Antibody Fv substitutions against a Bacillales NUDIX domain-containing protein

The target is a NUDIX domain-containing protein from Bacillales: MRDRAGVILVENNHVALIKRIRNDSVYYVFPGGGIDEGEDPKTAAKREAFEELGVTVNISECVSKVEFNGTQYFFLAEIFDGTFGTGQGEEYTGVNSDRGTYLPTWIDIENLSNLDVKPREVAIKVQSIFNNSTDYFFRE

The starting Fv, with each chain numbered sequentially: VH: EVQLVQSGAEVKKPGESLKISCKGSGYNFSIYFISWVRQMPGKGLEWMGFIYPSSSYTNYAPSFQGQVTISADKSISTAYLQWSSLKASDTAMYYCARTVLGWDGFRLDSWGQGTLVTVSS VL: DIQMTQSPSSLSASVGDRVTITCRASQSIYDELAWYQQKPGKAPKLLIYAASTLQSGVPSRFSGSGSGTDFTLTISSLQPEDFATYYCQQEYSSRLTFGQGTKVEIK

In silico complex, binder last:
Amino acid sequence: MRDRAGVILVENNHVALIKRIRNDSVYYVFPGGGIDEGEDPKTAAKREAFEELGVTVNISECVSKVEFNGTQYFFLAEIFDGTFGTGQGEEYTGVNSDRGTYLPTWIDIENLSNLDVKPREVAIKVQSIFNNSTDYFFRE
Amino acid sequence: EVQLVQSGAEVKKPGESLKISCKGSGYNFSIYFISWVRQMPGKGLEWMGFIYPSSSYTNYAPSFQGQVTISADKSISTAYLQWSSLKASDTAMYYCARTVLGWDGFRLDSWGQGTLVTVSS
Amino acid sequence: DIQMTQSPSSLSASVGDRVTITCRASQSIYDELAWYQQKPGKAPKLLIYAASTLQSGVPSRFSGSGSGTDFTLTISSLQPEDFATYYCQQEYSSRLTFGQGTKVEIK
Repeated sequence: MRDRAGVILVENNHVALIKRIRNDSVYYVFPGGGIDEGEDPKTAAKREAFEELGVTVNISECVSKVEFNGTQYFFLAEIFDGTFGTGQGEEYTGVNSDRGTYLPTWIDIENLSNLDVKPREVAIKVQSIFNNSTDYFFRE
Repeated sequence: EVQLVQSGAEVKKPGESLKISCKGSGYNFSIYFISWVRQMPGKGLEWMGFIYPSSSYTNYAPSFQGQVTISADKSISTAYLQWSSLKASDTAMYYCARTVLGWDGFRLDSWGQGTLVTVSS
Repeated sequence: DIQMTQSPSSLSASVGDRVTITCRASQSIYDELAWYQQKPGKAPKLLIYAASTLQSGVPSRFSGSGSGTDFTLTISSLQPEDFATYYCQQEYSSRLTFGQGTKVEIK
């Protein structure tokens, strides 16, 4: 059982996800991966963002914690440096081409409920935090 | 040390515009929310809204939606509260506060010194 | 939006007294509640978050308890510097709300 760390990156009403296409399945995951022995969760989140997205991130606070085959920590973060989508992980080198596609992508936060995003509770949390519902906008 | 330093007191007339500021230092300004809180003379605290500077996401309390504009310039670590047309009822103390989001919710862990706004004919 | 109701609105107490202030939310907010102290002419100061977690630098005579809708701030032995107004705030919604405040005065 291995703990994991992921990042929640929000820009222009979009959140950064990894689109997975494998066989006939399409689903989305938050950028992240396993926490190495002796590594704290924030350090793992930063390392995995670089590996998967090609970016260096500033890590804020853990905004969600999910129990699934260990503990998964999800941190609010921002891109500090690098170019999104230039990750150098094994999945981008084509070593395991039969495992499907791993594609970093920006997803409109309002569209998260229409997509298979994992973990679902983290997607709901992101929507609840960054929801643009302004019920009073038209009352002027 | 986390510090929030607000712009100085203002004396205005009804109908005038105003923009007050809140400069953060001692932390990474862009990845923490900033709230604005109103306190009318002799009254309690009222959360007005917040901004997440990294994305410019804003949210407002219903009674302040459309009444004020919250903005930020992360290049100078500064948040703003702005009125296009002040009313006498806007006379109050206005605080900015760093707002931390954890899995246990939003909390205002560091506060500016306040900006007194007086609006009178 | 979530309404926060504090009780009492004011109280008088002596140094050394145990003081209890309550806060009620209009819906369950789990343990997502913060407490603030404000002295006249000063900005508020965070005391407690997540219902019971003491903010760094806050004296241990302050404690918080509760979950769901009913919450309590306790000062175990009131000190001269504790005469102030206290506010609760729900941390649960991205539209934050405060209670109306409780003024603690010297008897």

All structures and changes in binding here are computed predictions, and none has been checked by experiment.

The first step is heavy-chain Y32R, under which interaction with the target is predicted to be strongly disfavoured. In the starting design, our incumbent, this CDR-H1 tyrosine lies against target E61 and hydrogen-bonds to it. Arginine looks like a natural partner for glutamate, but the variant has no reliable pose, suggesting that shape matters more here than charge.

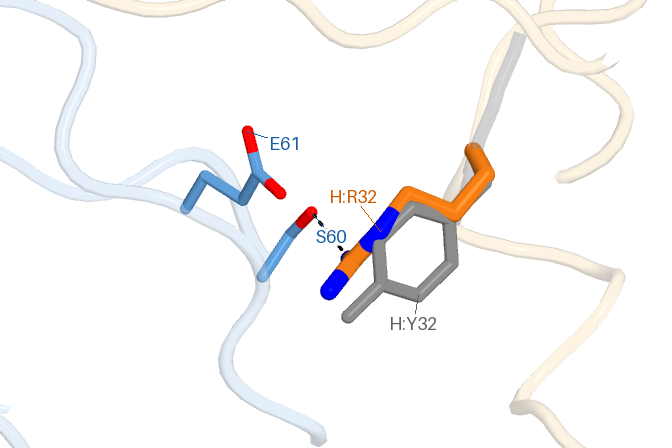
Heavy-chain Y32R by target S60 and E61, with the old side chain gray, the new one orange and target residues blue. Dashes in these pictures mark polar contacts in a single prediction; some don't hold up in repeat predictions, and the text doesn't count them.

When heavy-chain I31L and Y52H are introduced together, the predicted complex is about as tight as before. Leucine keeps the isoleucine's contacts with target N58, I59, S60 and E78 and adds A77, but loses the backbone hydrogen bond to S60. In CDR-H2, the smaller histidine retains target L76 but not F130. Heavy-chain N28 gains a hydrogen bond to target E78, while heavy-chain Y32 and S54 lose theirs. The incumbent stays.

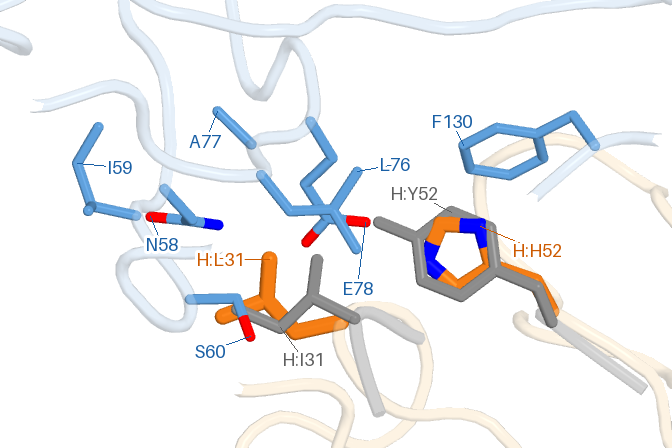
Heavy-chain I31L and Y52H with target N58 to S60, L76 to E78 and F130.

Computed for light-chain R95Y: essentially unaltered binding. The CDR-L3 arginine only grazes target T134 and D135, whereas tyrosine rests against Y136. The added aromatic contact brings no evident benefit and is not kept.

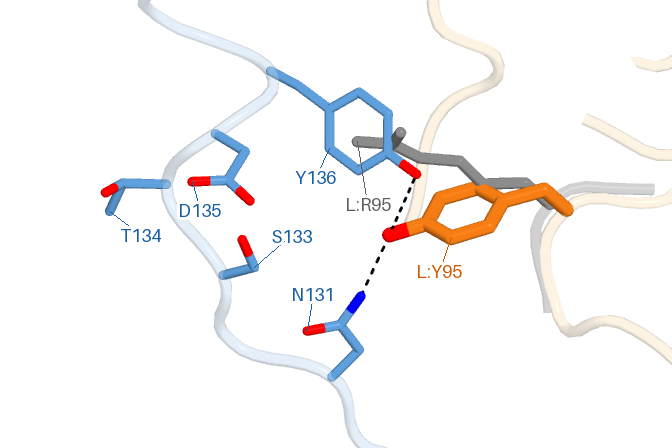
Light-chain R95Y near target T134, D135 and Y136.

With heavy-chain I31S and L101T, the binder is expected to bind far less avidly. I31 had covered target N58 to S60 and E78, and L101 in CDR-H3 had met target V63 and I129. No dependable pose emerges. Small polar side chains probably give up too much hydrophobic burial, though neither substitution can be blamed individually.

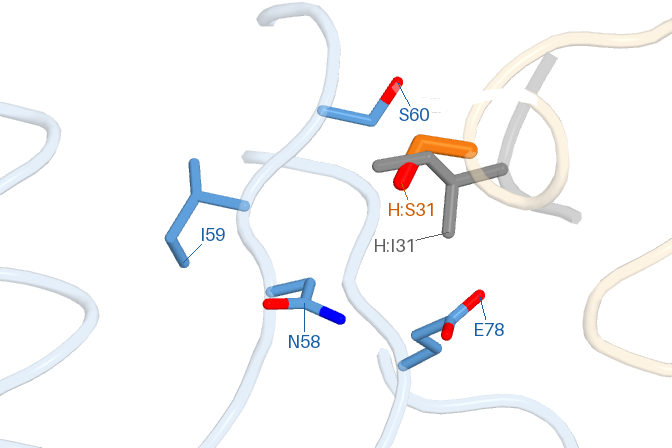
Heavy-chain I31S beside target N58, I59, S60 and E78.

Between the incumbent and a variant carrying heavy-chain F33L and S55G, the better predicted binder is the incumbent. F33 sits against target I129 and F130, but leucine makes no lasting contact, and glycine only brushes the target V10 that serine had met. Heavy-chain Y57 also loses its hold on target I129 and picks up N13. Both side chains shrink, so poorer filling of the interface is a plausible cause.

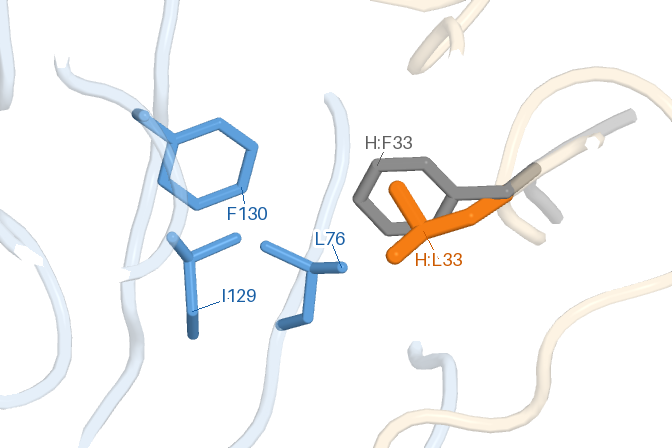
Heavy-chain F33L with target L76, I129 and F130.

The predicted effect of heavy-chain Y52I on binding is severely detrimental. Tyrosine spans target L76 and F130, and with isoleucine the complex cannot be placed with confidence. Since histidine was tolerated alongside I31L, I infer that this site wants a flat ring more than hydrophobicity alone.

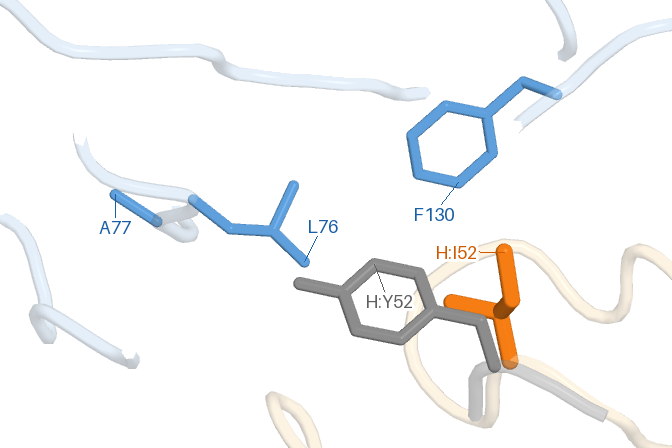
Heavy-chain Y52I, laid onto the earlier design's pose, with target L76, A77 and F130.

Under heavy-chain G102E, the modelled interaction is heavily disfavoured. This CDR-H3 glycine skims target C62, V63 and K125, and the variant has no trustworthy pose. Glutamate could crowd the target strand, repel nearby target E61 or disturb a loop shape that needs glycine.

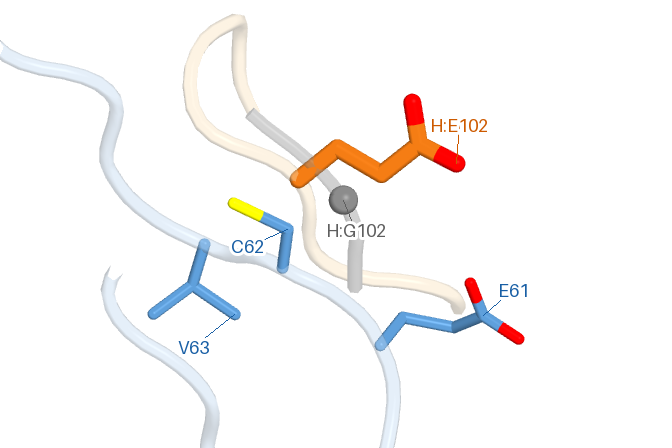
Heavy-chain G102E beside target E61, C62 and V63.

When light-chain E32F is introduced, the predicted complex is tighter. The CDR-L1 glutamate has no stable contact, while phenylalanine reaches target F137 and R139, plausibly because a ring suits both an aromatic neighbour and arginine's flat guanidinium group. Target R139 also gains a salt bridge with light-chain D31 and contact with heavy-chain W103. Heavy-chain Y57 trades contact with target N131 for a hydrogen bond to the N132 backbone. This variant becomes the incumbent.

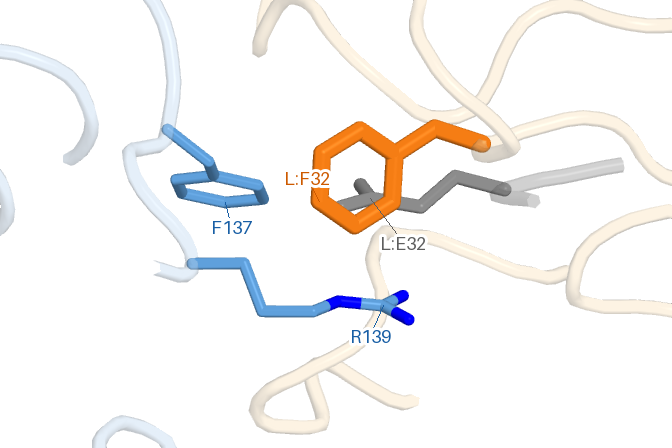
Light-chain E32F with target F137 and R139.

Computed for heavy-chain T58S: no appreciable change in binding. Neither residue engages the target from this CDR-H2 position. Light-chain S94 loses a hydrogen bond to the target S128 backbone at no apparent cost, and the incumbent stands.

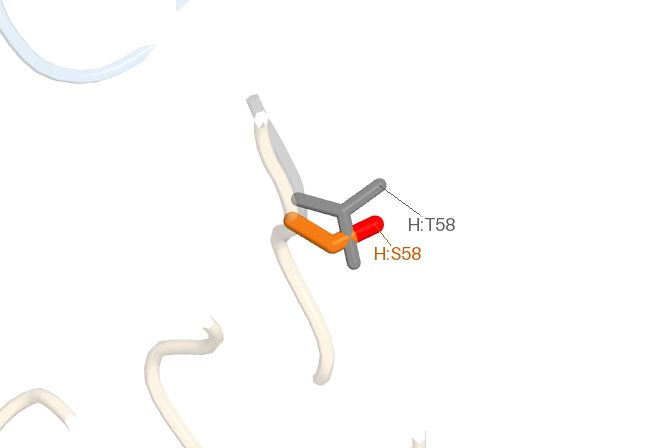
Heavy-chain T58S, with no target residue close enough to draw.

With light-chain E91Q, the binder is predicted to bind more avidly. The CDR-L3 glutamate just brushes target F137, glutamine makes no persistent contact, and heavy-chain W103 loses contact with target V63, so the contacts do not explain the gain. Removing an unpaired charge near the interface might help, but that is a guess. E91Q joins the incumbent.

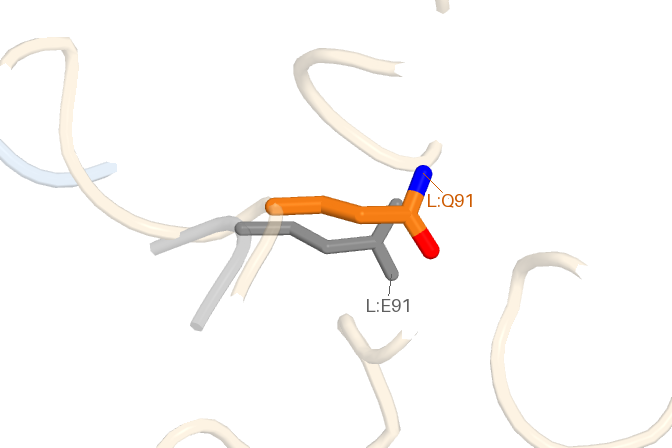
Light-chain E91Q, with no target residue within drawing range.

Of the incumbent and its heavy-chain F106N variant, neither is the better predicted binder. At this stage the CDR-H3 phenylalanine only grazes target I129, and asparagine does the same to K125. Heavy-chain F33 and W103 gain contact with target I129 and C62, while heavy-chain S55 and L101 lose target V10 and V63. These shifts seem to cancel, and F106 stays.

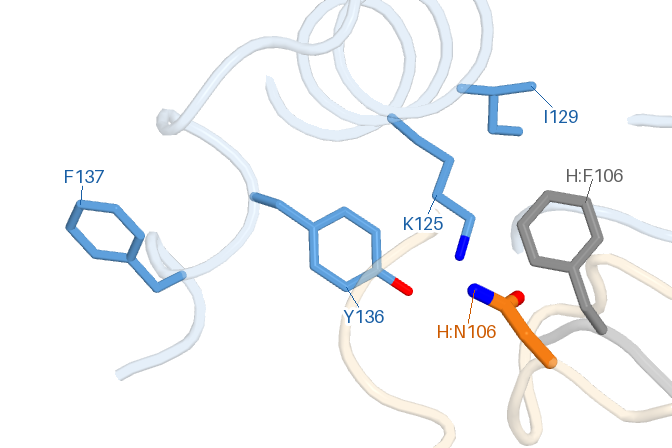
Heavy-chain F106N among target K125, I129, Y136 and F137.

The computed effect of heavy-chain Y32R with Y52R is very detrimental. The pair removes the tyrosines that hydrogen-bond to target E61 and cover L76 and F130, and no credible pose results. Y32R alone did this to the starting design, so we learn little about arginine at 52.

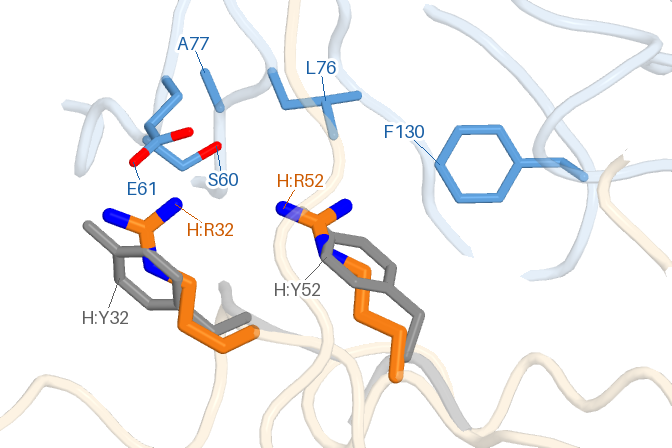
Heavy-chain Y52R and Y32R with target S60, E61, L76 and F130.

Under heavy-chain N28T and W103E, interaction with the target is predicted to be favoured. Threonine in CDR-H1 touches target N58 just as asparagine did. In CDR-H3, glutamate preserves tryptophan's backbone-to-backbone hydrogen bond with target C62 and its contact with K65, now also nestling against C62 and forming a salt bridge with K65. Heavy-chain L101 gains target L76. The charge pair is a tempting explanation, but the substitutions are not tested separately. Both enter the incumbent.

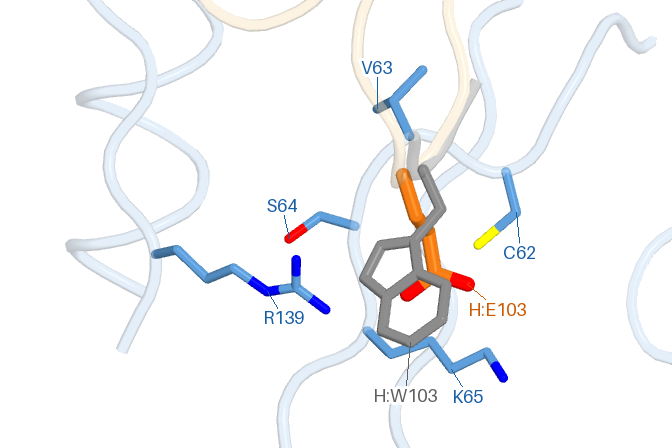
Heavy-chain W103E with target C62 to K65 and R139.

When light-chain F32Y is introduced, the modelled complex is about as tight as the incumbent's. Tyrosine keeps phenylalanine's contact with target R139 and adds F138. The shared ring appears to be what counts, and F32 is retained.

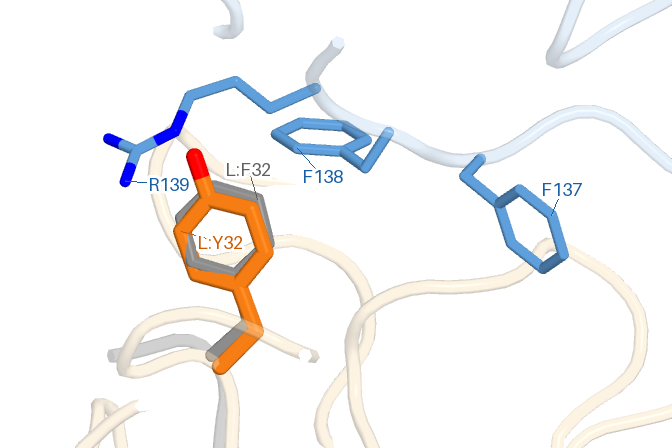
Light-chain F32Y with target F137, F138 and R139.

Computed for heavy-chain I31L with E103V: much the same binding. Leucine again adds target A77, this time keeping the hydrogen bond to S60. Valine gives up the K65 salt bridge but lies along target C62, V63 and S64, with the backbone bond to C62 intact. The salt bridge therefore looks replaceable, at least alongside I31L. The incumbent is unchanged.

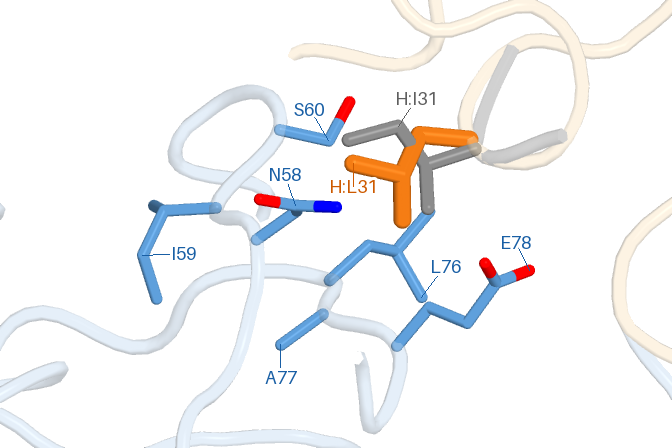
Heavy-chain I31L with target N58 to S60 and L76 to E78.

With heavy-chain G105I, the binder is expected to bind much less avidly. The CDR-H3 glycine lightly touches target F137, while isoleucine finds no steady partner. Heavy-chain L101 loses target L76, heavy-chain E103 loses its packing against C62, and light-chain Y92 pulls off F137. Such scattered losses suggest that the branched side chain distorts the loop.

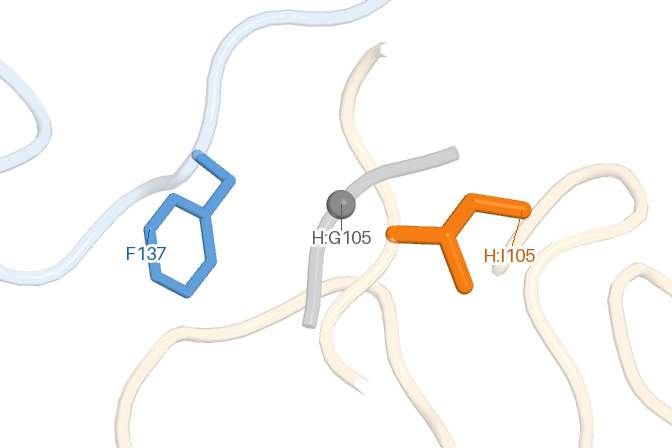
Heavy-chain G105I near target F137.

Between the incumbent and a variant with heavy-chain I31R and light-chain S94A, the better predicted binder is the incumbent by a wide margin. I31 had fitted against target N58 to S60 and E78, whereas S94 in CDR-L3 had only skimmed target S128 and D135. The variant yields no convincing pose. I suspect the long, charged arginine, given that difference in involvement, but it is not isolated.

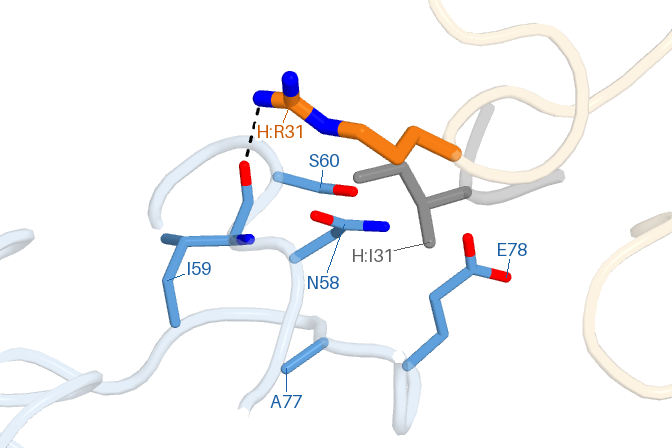
Heavy-chain I31R with target N58 to S60, A77 and E78.

The best design overall carries heavy-chain N28T and W103E plus light-chain E32F and E91Q. It is predicted to bind far better than the start, with a confidently modelled interface: VH: EVQLVQSGAEVKKPGESLKISCKGSGYTFSIYFISWVRQMPGKGLEWMGFIYPSSSYTNYAPSFQGQVTISADKSISTAYLQWSSLKASDTAMYYCARTVLGEDGFRLDSWGQGTLVTVSS VL: DIQMTQSPSSLSASVGDRVTITCRASQSIYDFLAWYQQKPGKAPKLLIYAASTLQSGVPSRFSGSGSGTDFTLTISSLQPEDFATYYCQQQYSSRLTFGQGTKVEIK

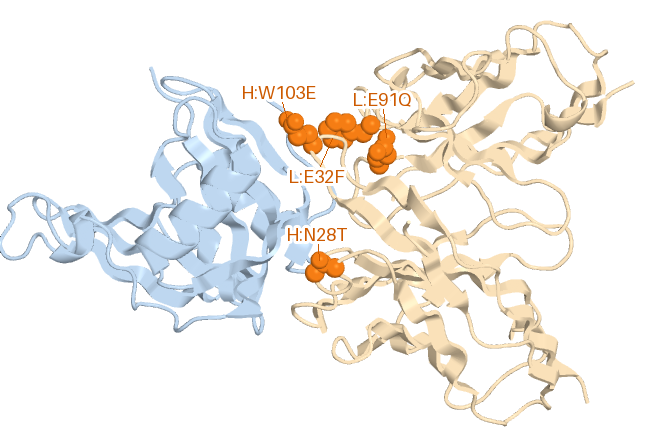
The final complex, with the target pale blue, the binder pale orange and side chains that differ from the start as orange spheres.

For this target, the predictions favour a heavy chain that covers the strand residues N58 to K65 and the hydrophobic patch of V63, L76, I129 and F130. That means isoleucine or leucine at heavy-chain 31, tyrosine at 32 for target E61, rings at 33 and 52, and probably leucine at 101. Heavy-chain Y57 hydrogen-bonds to the target backbone at I129 and N132, while heavy-chain S30, S54 and K74 supply polar partners for target E78. Heavy-chain 103 keeps its backbone bond to target C62 with every side chain tried, and glutamate or valine both seem suitable.

On the light chain, the predictions favour phenylalanine or tyrosine at 32 against target R139 and glutamine over glutamate at 91, with Y92 lying against target Y136 and F137. They argue against replacing heavy-chain G102 or G105 with bulky residues, shrinking the hydrophobic side chains at the centre of the interface, or putting arginine at heavy-chain 32, and probably 31, just because a target glutamate is close.